The target is a WLM domain-containing protein from a marine sediment metagenome, possibly a single domain of a longer chain. Its binding site combines an exposed strand, neighbouring loops and a hydrophobic patch on its helices.

Target sequence: MIRLKGWTIRLKPDGTEGYCWQKQKIIDLGLLTDNPLRLLLHEIAHIGINPHGNKHTQEWFDEYIKLMKKYMPGIDIGEGDKIIKKVYKLKRYNNEII

Starting 74-residue minibinder: MEVTLNEEEIEELIEALAGAASQPPDPEEVKEAAEEAKEVSSSPEHAKKLMDLAKRNAGHNIILIKFIRKVENQ

This is the structural model for those sequences.
Amino acid sequence: MIRLKGWTIRLKPDGTEGYCWQKQKIIDLGLLTDNPLRLLLHEIAHIGINPHGNKHTQEWFDEYIKLMKKYMPGIDIGEGDKIIKKVYKLKRYNNEII
Amino acid sequence: MEVTLNEEEIEELIEALAGAASQPPDPEEVKEAAEEAKEVSSSPEHAKKLMDLAKRNAGHNIILIKFIRKVENQ
Repeated sequence: MIRLKGWTIRLKPDGTEGYCWQKQKIIDLGLLTDNPLRLLLHEIAHIGINPHGNKHTQEWFDEYIKLMKKYMPGIDIGEGDKIIKKVYKLKRYNNEII
Repeated sequence: MEVTLNEEEIEELIEALAGAASQPPDPEEVKEAAEEAKEVSSSPEHAKKLMDLAKRNAGHNIILIKFIRKVENQ
């Protein structure tokens, strides 16, 4: 697991999305999400990566894949994550086919 | 109202959610979650939204509701 020392989750009563506040060490997690684990792992993958922008870089993607394989094994990694489906689907196939 | 989880609670939440992802809850757990949604909500509208989610995603939303109650009962 990524080390979460000093981190907190802020459960937002009316939200459906998440956010990673790296300077504050807070993850926002909307209570009304229909996939809390995937959303949480998405935001945890930002920790220590791109501290000034939370961009969805290759480094973020590699960490997210590790977390998904660990906590959601057997799940299609792209399932339910718009960033993965839209941005990284070609990278996944290229890396695994070539 | 916002609820804040510390590091130990976050790790517990992740492990609980991971365990529930492979199993649907039984109907009695769904009924309990619906009653507990009223206890953790600040309005009837919010409680209804949580109850609707518990009927569709009962394993995960039940766990979230339990964590809210745990923190509020401290």

All structures and effects on binding here are computational predictions, not measurements. Each candidate changes the incumbent, the best design so far, and is compared with it. Residues belong to the binder unless marked as the target's.

## Candidate 1

Are E2W, A18W and H60L together good or bad for predicted binding? Bad. Near the N-terminus, W2 loses the glutamate's salt bridge to target K12. In helix 1, W18 leaves target Y71 for L37, M72, P73 and I75, while L60 in helix 4 still touches target P36. The binder's strand also slips out of register, with M1 replacing V3 opposite target L11. No single change can be blamed.

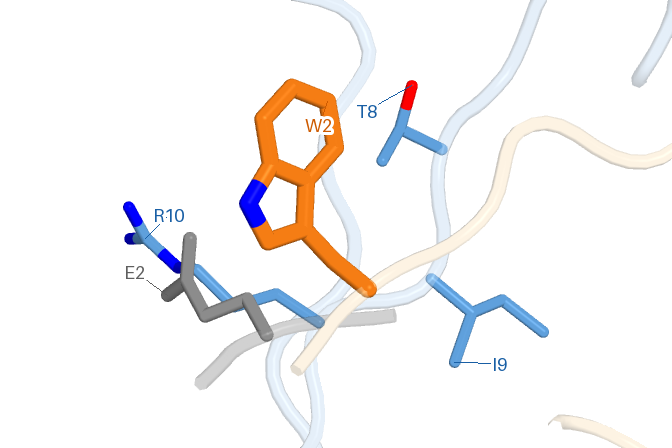
E2W near target T8, I9 and R10, with the old side chain gray (overlaid on the new pose), the new one orange and target residues blue. Here and below, any dashes link polar atoms that lie close in one sampled model; only those that persist from model to model count as bonds in the text.

## Candidate 2

Does the model suggest that A21D favours binding or disfavours it? Neither, it seems. Neither side chain at this helix 1 position makes lasting contact with the target, which probably explains why the added charge matters little.

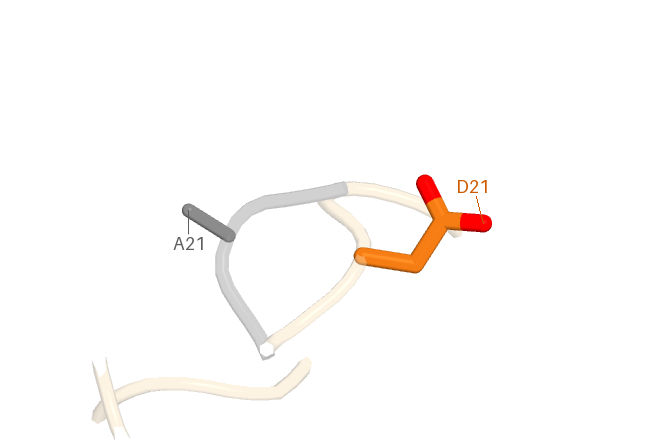
A21D, with no target residue close enough to draw.

## Candidate 3

Is the binder predicted to bind better with T4L? No, about the same. On the binder's strand, threonine rests against target T8. The longer leucine also reaches target R10, but that brings no evident benefit.

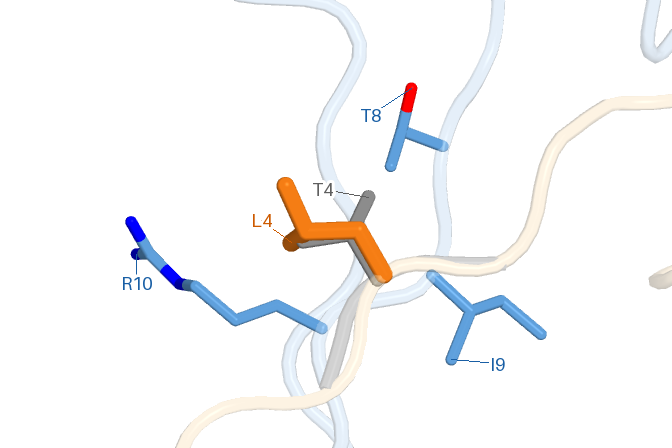
T4L beside target T8, I9 and R10.

## Candidate 4

Would E2N be expected to raise or lower binding? Most likely neither. Glutamate lies against target R10 and K12 and forms a salt bridge with the latter, whereas neutral asparagine only grazes that stretch. The charge pair seems dispensable, as solvent-exposed ones often are.

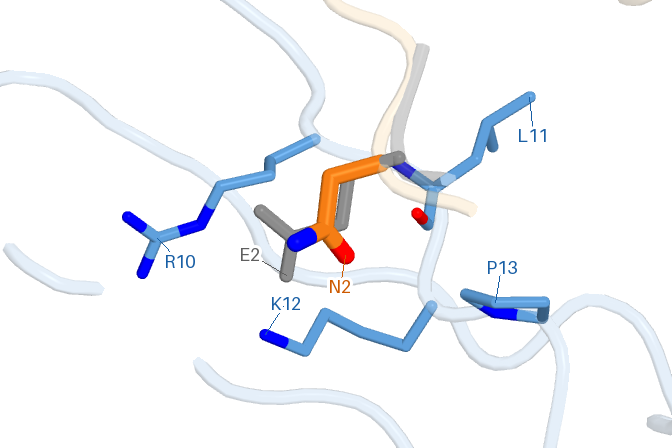
E2N beside target R10, L11, K12 and P13.

## Candidate 5

Up, down or flat: where does E2I send predicted binding? Flat. Isoleucine keeps the contact with target R10 and gives up the salt bridge. Position 2 appears to accept polar and nonpolar side chains alike.

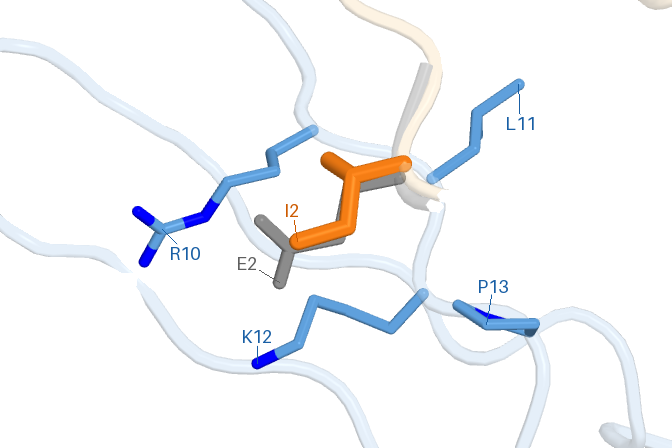
E2I beside target R10, L11, K12 and P13.

## Candidate 6

In the model, are L13S, N61V and I68V good or bad for binding? Bad. Beforehand, L13 in helix 1 brushes target I9 and L40. In helix 4, N61 brushes target L31 and T33, and I68 rests on target L31. The candidate has no reliable modelled placement, so its contacts cannot be read. Shrinking two hydrophobic side chains may loosen the binding face.

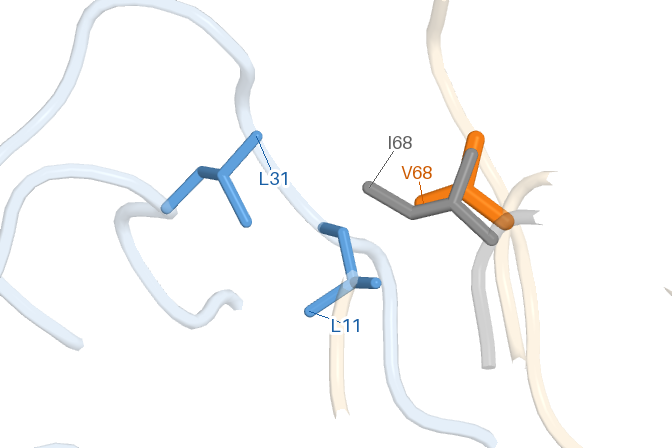
I68V near target L11 and L31.

## Candidate 7

Do L5F, I14V and I68N favour or disfavour predicted binding? They disfavour it. On the strand, F5 touches target I9 and L11 but lacks leucine's backbone hydrogen bond to target I9. V14 in helix 1 keeps target L40 and Y71, while N68 trades target L31 for L11. Weaker strand pairing or a polar amide among leucines could be responsible.

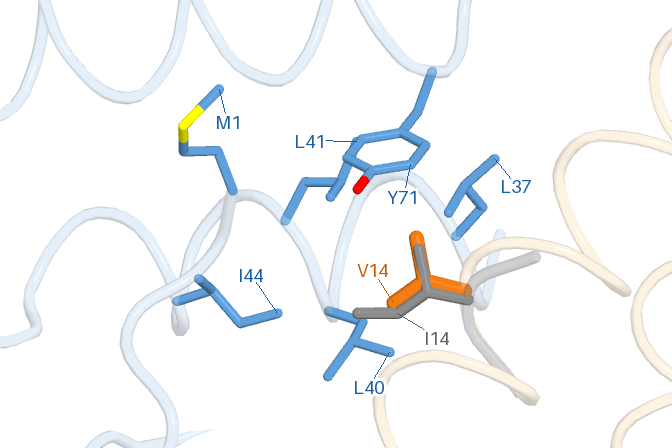
I14V among target L37, L40, I44 and Y71.

## Candidate 8

Is binding expected to be better with H60M? Yes, better. Histidine touches only target P36, while methionine spreads across target N35, P36 and L37. Its long, flexible, nonpolar side chain probably follows this surface more closely than a ring can. H60M is carried forward into the new incumbent.

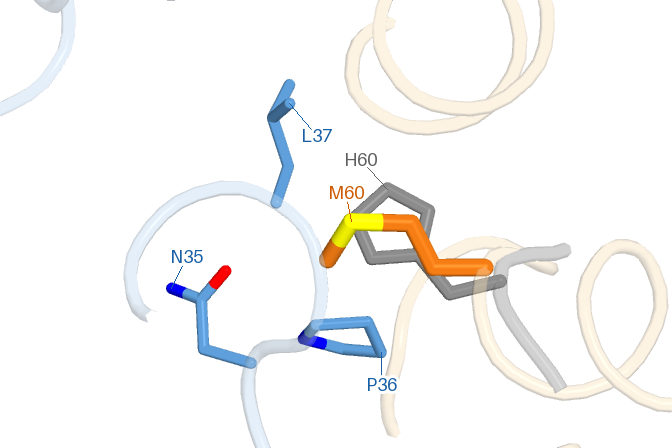
H60M against target N35, P36 and L37.

## Candidate 9

Would E2S, S41T and A58S be expected to raise or lower binding? Raise it, most likely. All three lie in loops. S2 touches target K12 without the salt bridge, T41 forms a hydrogen bond to target D14 where serine had no stable contact, and position 58 stays off the target. The new bond is a plausible cause, though it is not tested alone. All three changes join the incumbent.

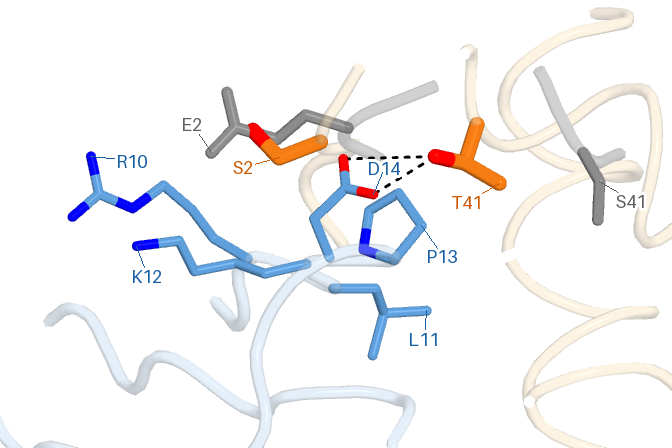
E2S and S41T along target R10 to D14.

## Candidate 10

Does predicted binding go up, go down or stay flat with N61Y? Down. In the incumbent, asparagine hydrogen-bonds to the backbone of target T33. Tyrosine keeps that bond and adds target D34 and P36, but N57 loses its own hold on target D34. The large ring may disturb the fit against this loop.

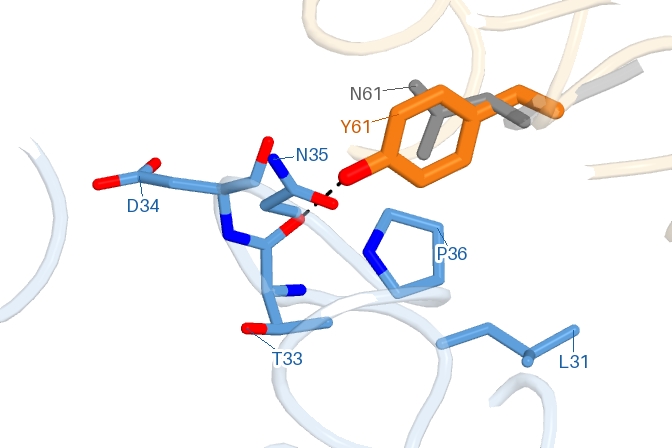
N61Y beside target L31 and T33 to P36.

## Candidate 11

Are V3I, K31A and N61Y predicted to be good or bad for binding? Very bad. On the strand, I3 retains the backbone bond to target L11, and position 31 in helix 2 stays clear of the target. Y61 bonds to the backbone of target L31 as well as T33, while packing is lost between N57 and target D34, and between I68 and target L11. Tyrosine probably contributes again, but the contacts do not explain the larger drop.

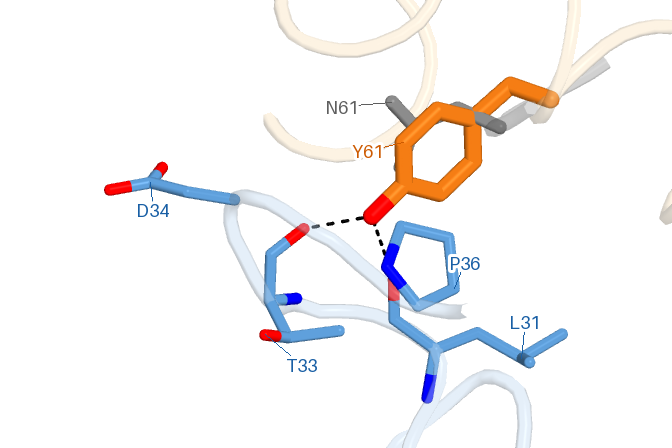
N61Y beside target L31, T33, D34 and P36.

## Candidate 12

Is T4P expected to favour binding or disfavour it? It strongly disfavours it. Threonine's packing against target T8 dwindles to a graze, and V3 and L5 lose their backbone bonds to target L11 and I9. Proline has no amide hydrogen and a constrained backbone, so it probably distorts a strand that accepted leucine here.

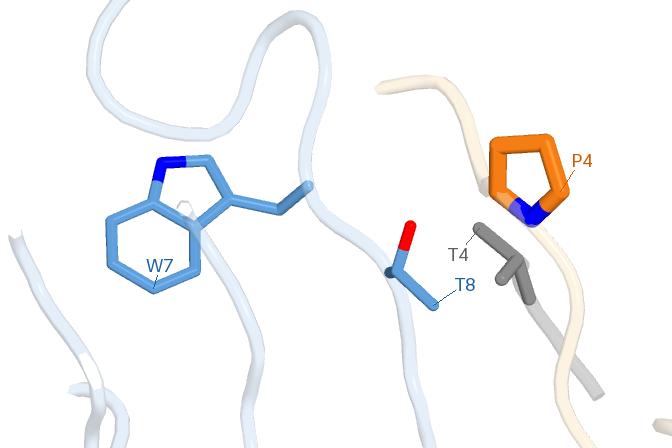
T4P near target W7 and T8, with the old binder overlaid on the new pose.

## Candidate 13

Does the modelled binder bind better with I68V alone? No, worse. Isoleucine spans target L11, P13 and L31, whereas valine, one carbon smaller, reaches only target L11. The strand slips too. Isoleucine's reach seems important, consistent with the setbacks in both earlier candidates that replace it.

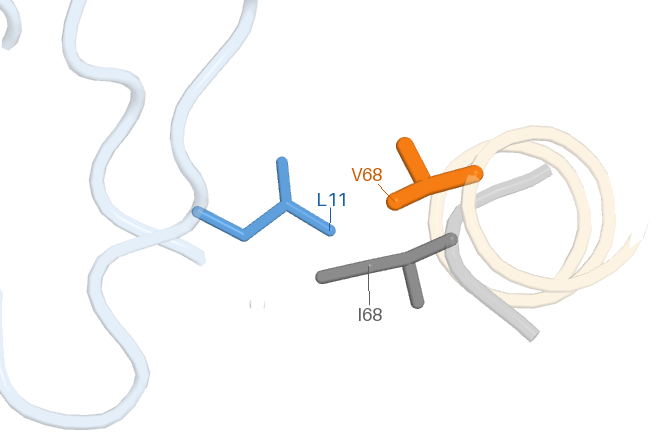
I68V near target L11, with the old binder overlaid on the new pose.

## Candidate 14

Would R56K be expected to raise or lower binding? Lower it, most likely. This helix 3 position keeps its positive charge, and neither residue consistently touches the target. The contacts leave the result unexplained.

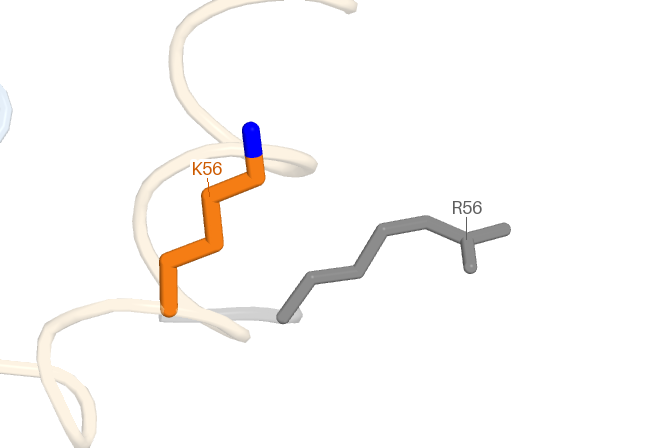
R56K, with the old binder overlaid on the new pose and no target residue close enough to draw.

## Candidate 15

Up, down or flat: how does L17H move predicted binding? Sharply down. Leucine in helix 1 lies against target P36 and L37. Histidine keeps target L37 but exchanges P36 for M72. A polar ring probably suits this greasy patch poorly.

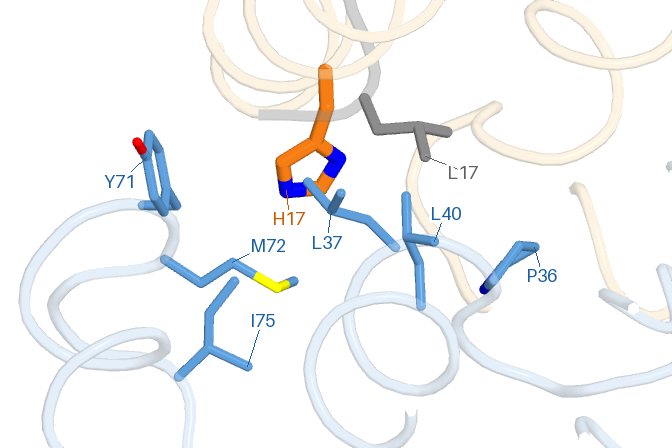
L17H near target P36, L37, Y71 and M72.

## Candidate 16

Are I14F, E15L and L17F good or bad for binding, as modelled? Very bad. All sit in helix 1. F14 extends beyond target Y71 to I2, L37, L40 and I44, while L15 loses the glutamate's faint contact with target Y71. F17 keeps target L37 but, like histidine, loses P36. The rings may be too bulky, although their effects cannot be separated.

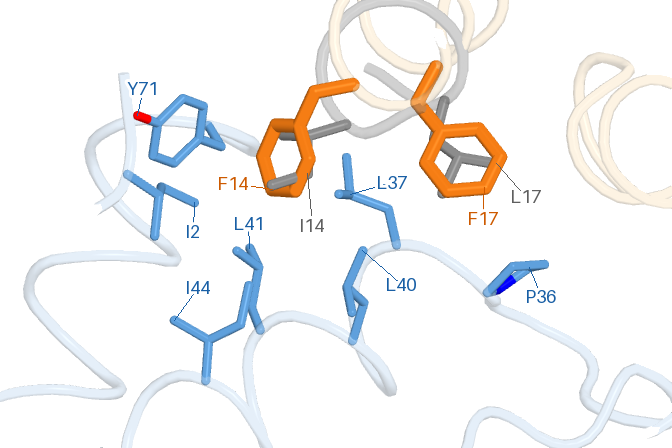
I14F and L17F near target P36, L37, L40, I44 and Y71.

## Candidate 17

Do L5A, L53I and M60V favour or disfavour binding in the prediction? They strongly disfavour it. A5 loses its packing on target L11, and its backbone bond moves from target I9 to W7 as the strand slips. In helix 3, I53 keeps target L32 but swaps D34 for T33. V60 reaches only target P36. The shortened side chains at 5 and 60 are plausible causes.

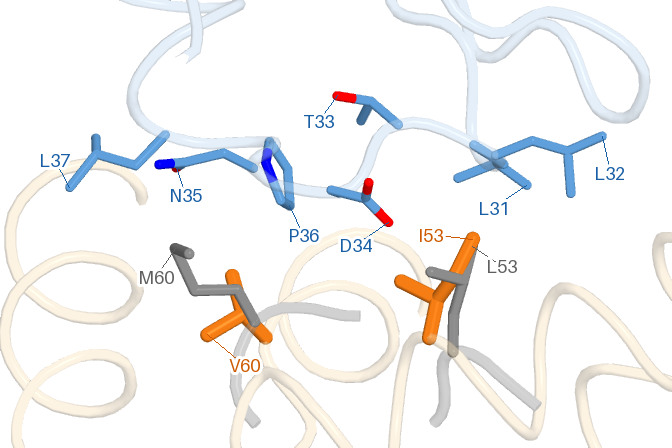
L53I and M60V along target L31 to L37.

## What the predictions favour

The best design is candidate 9, which carries E2S, S41T, A58S and H60M and is predicted to bind far better than the start, with a confidently modelled interface.

Final sequence: MSVTLNEEEIEELIEALAGAASQPPDPEEVKEAAEEAKEVTSSPEHAKKLMDLAKRNSGMNIILIKFIRKVENQ

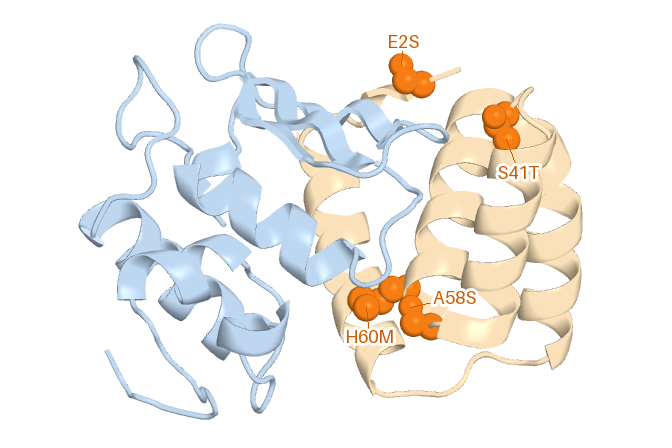
The final complex, with the target pale blue, the binder pale orange and side chains that differ from the start as orange spheres.

The predictions favour a binder strand held in register, with V3 and L5 bonded to the backbone of target L11 and I9. They favour well-fitted nonpolar side chains: leucine at 17 against target P36 and L37, methionine at 60 across target N35 to L37, and isoleucine at 68 over target L11, P13 and L31. I10, I14, L50, L53 and L64 complete this face.

Among the polar contacts, the favoured design has N57 and N61 bonding to the backbone of target D34 and T33, and T41 and H46 bonding to target D14. Positions 2 and 21 appear tolerant, and position 4 accepts leucine.

The predictions argue against proline in the strand, rings at 17, tyrosine at 61, a shorter side chain at 68 and, for unclear reasons, lysine at 56. Extra contacts alone do not ensure better predicted binding, especially when existing ones are displaced.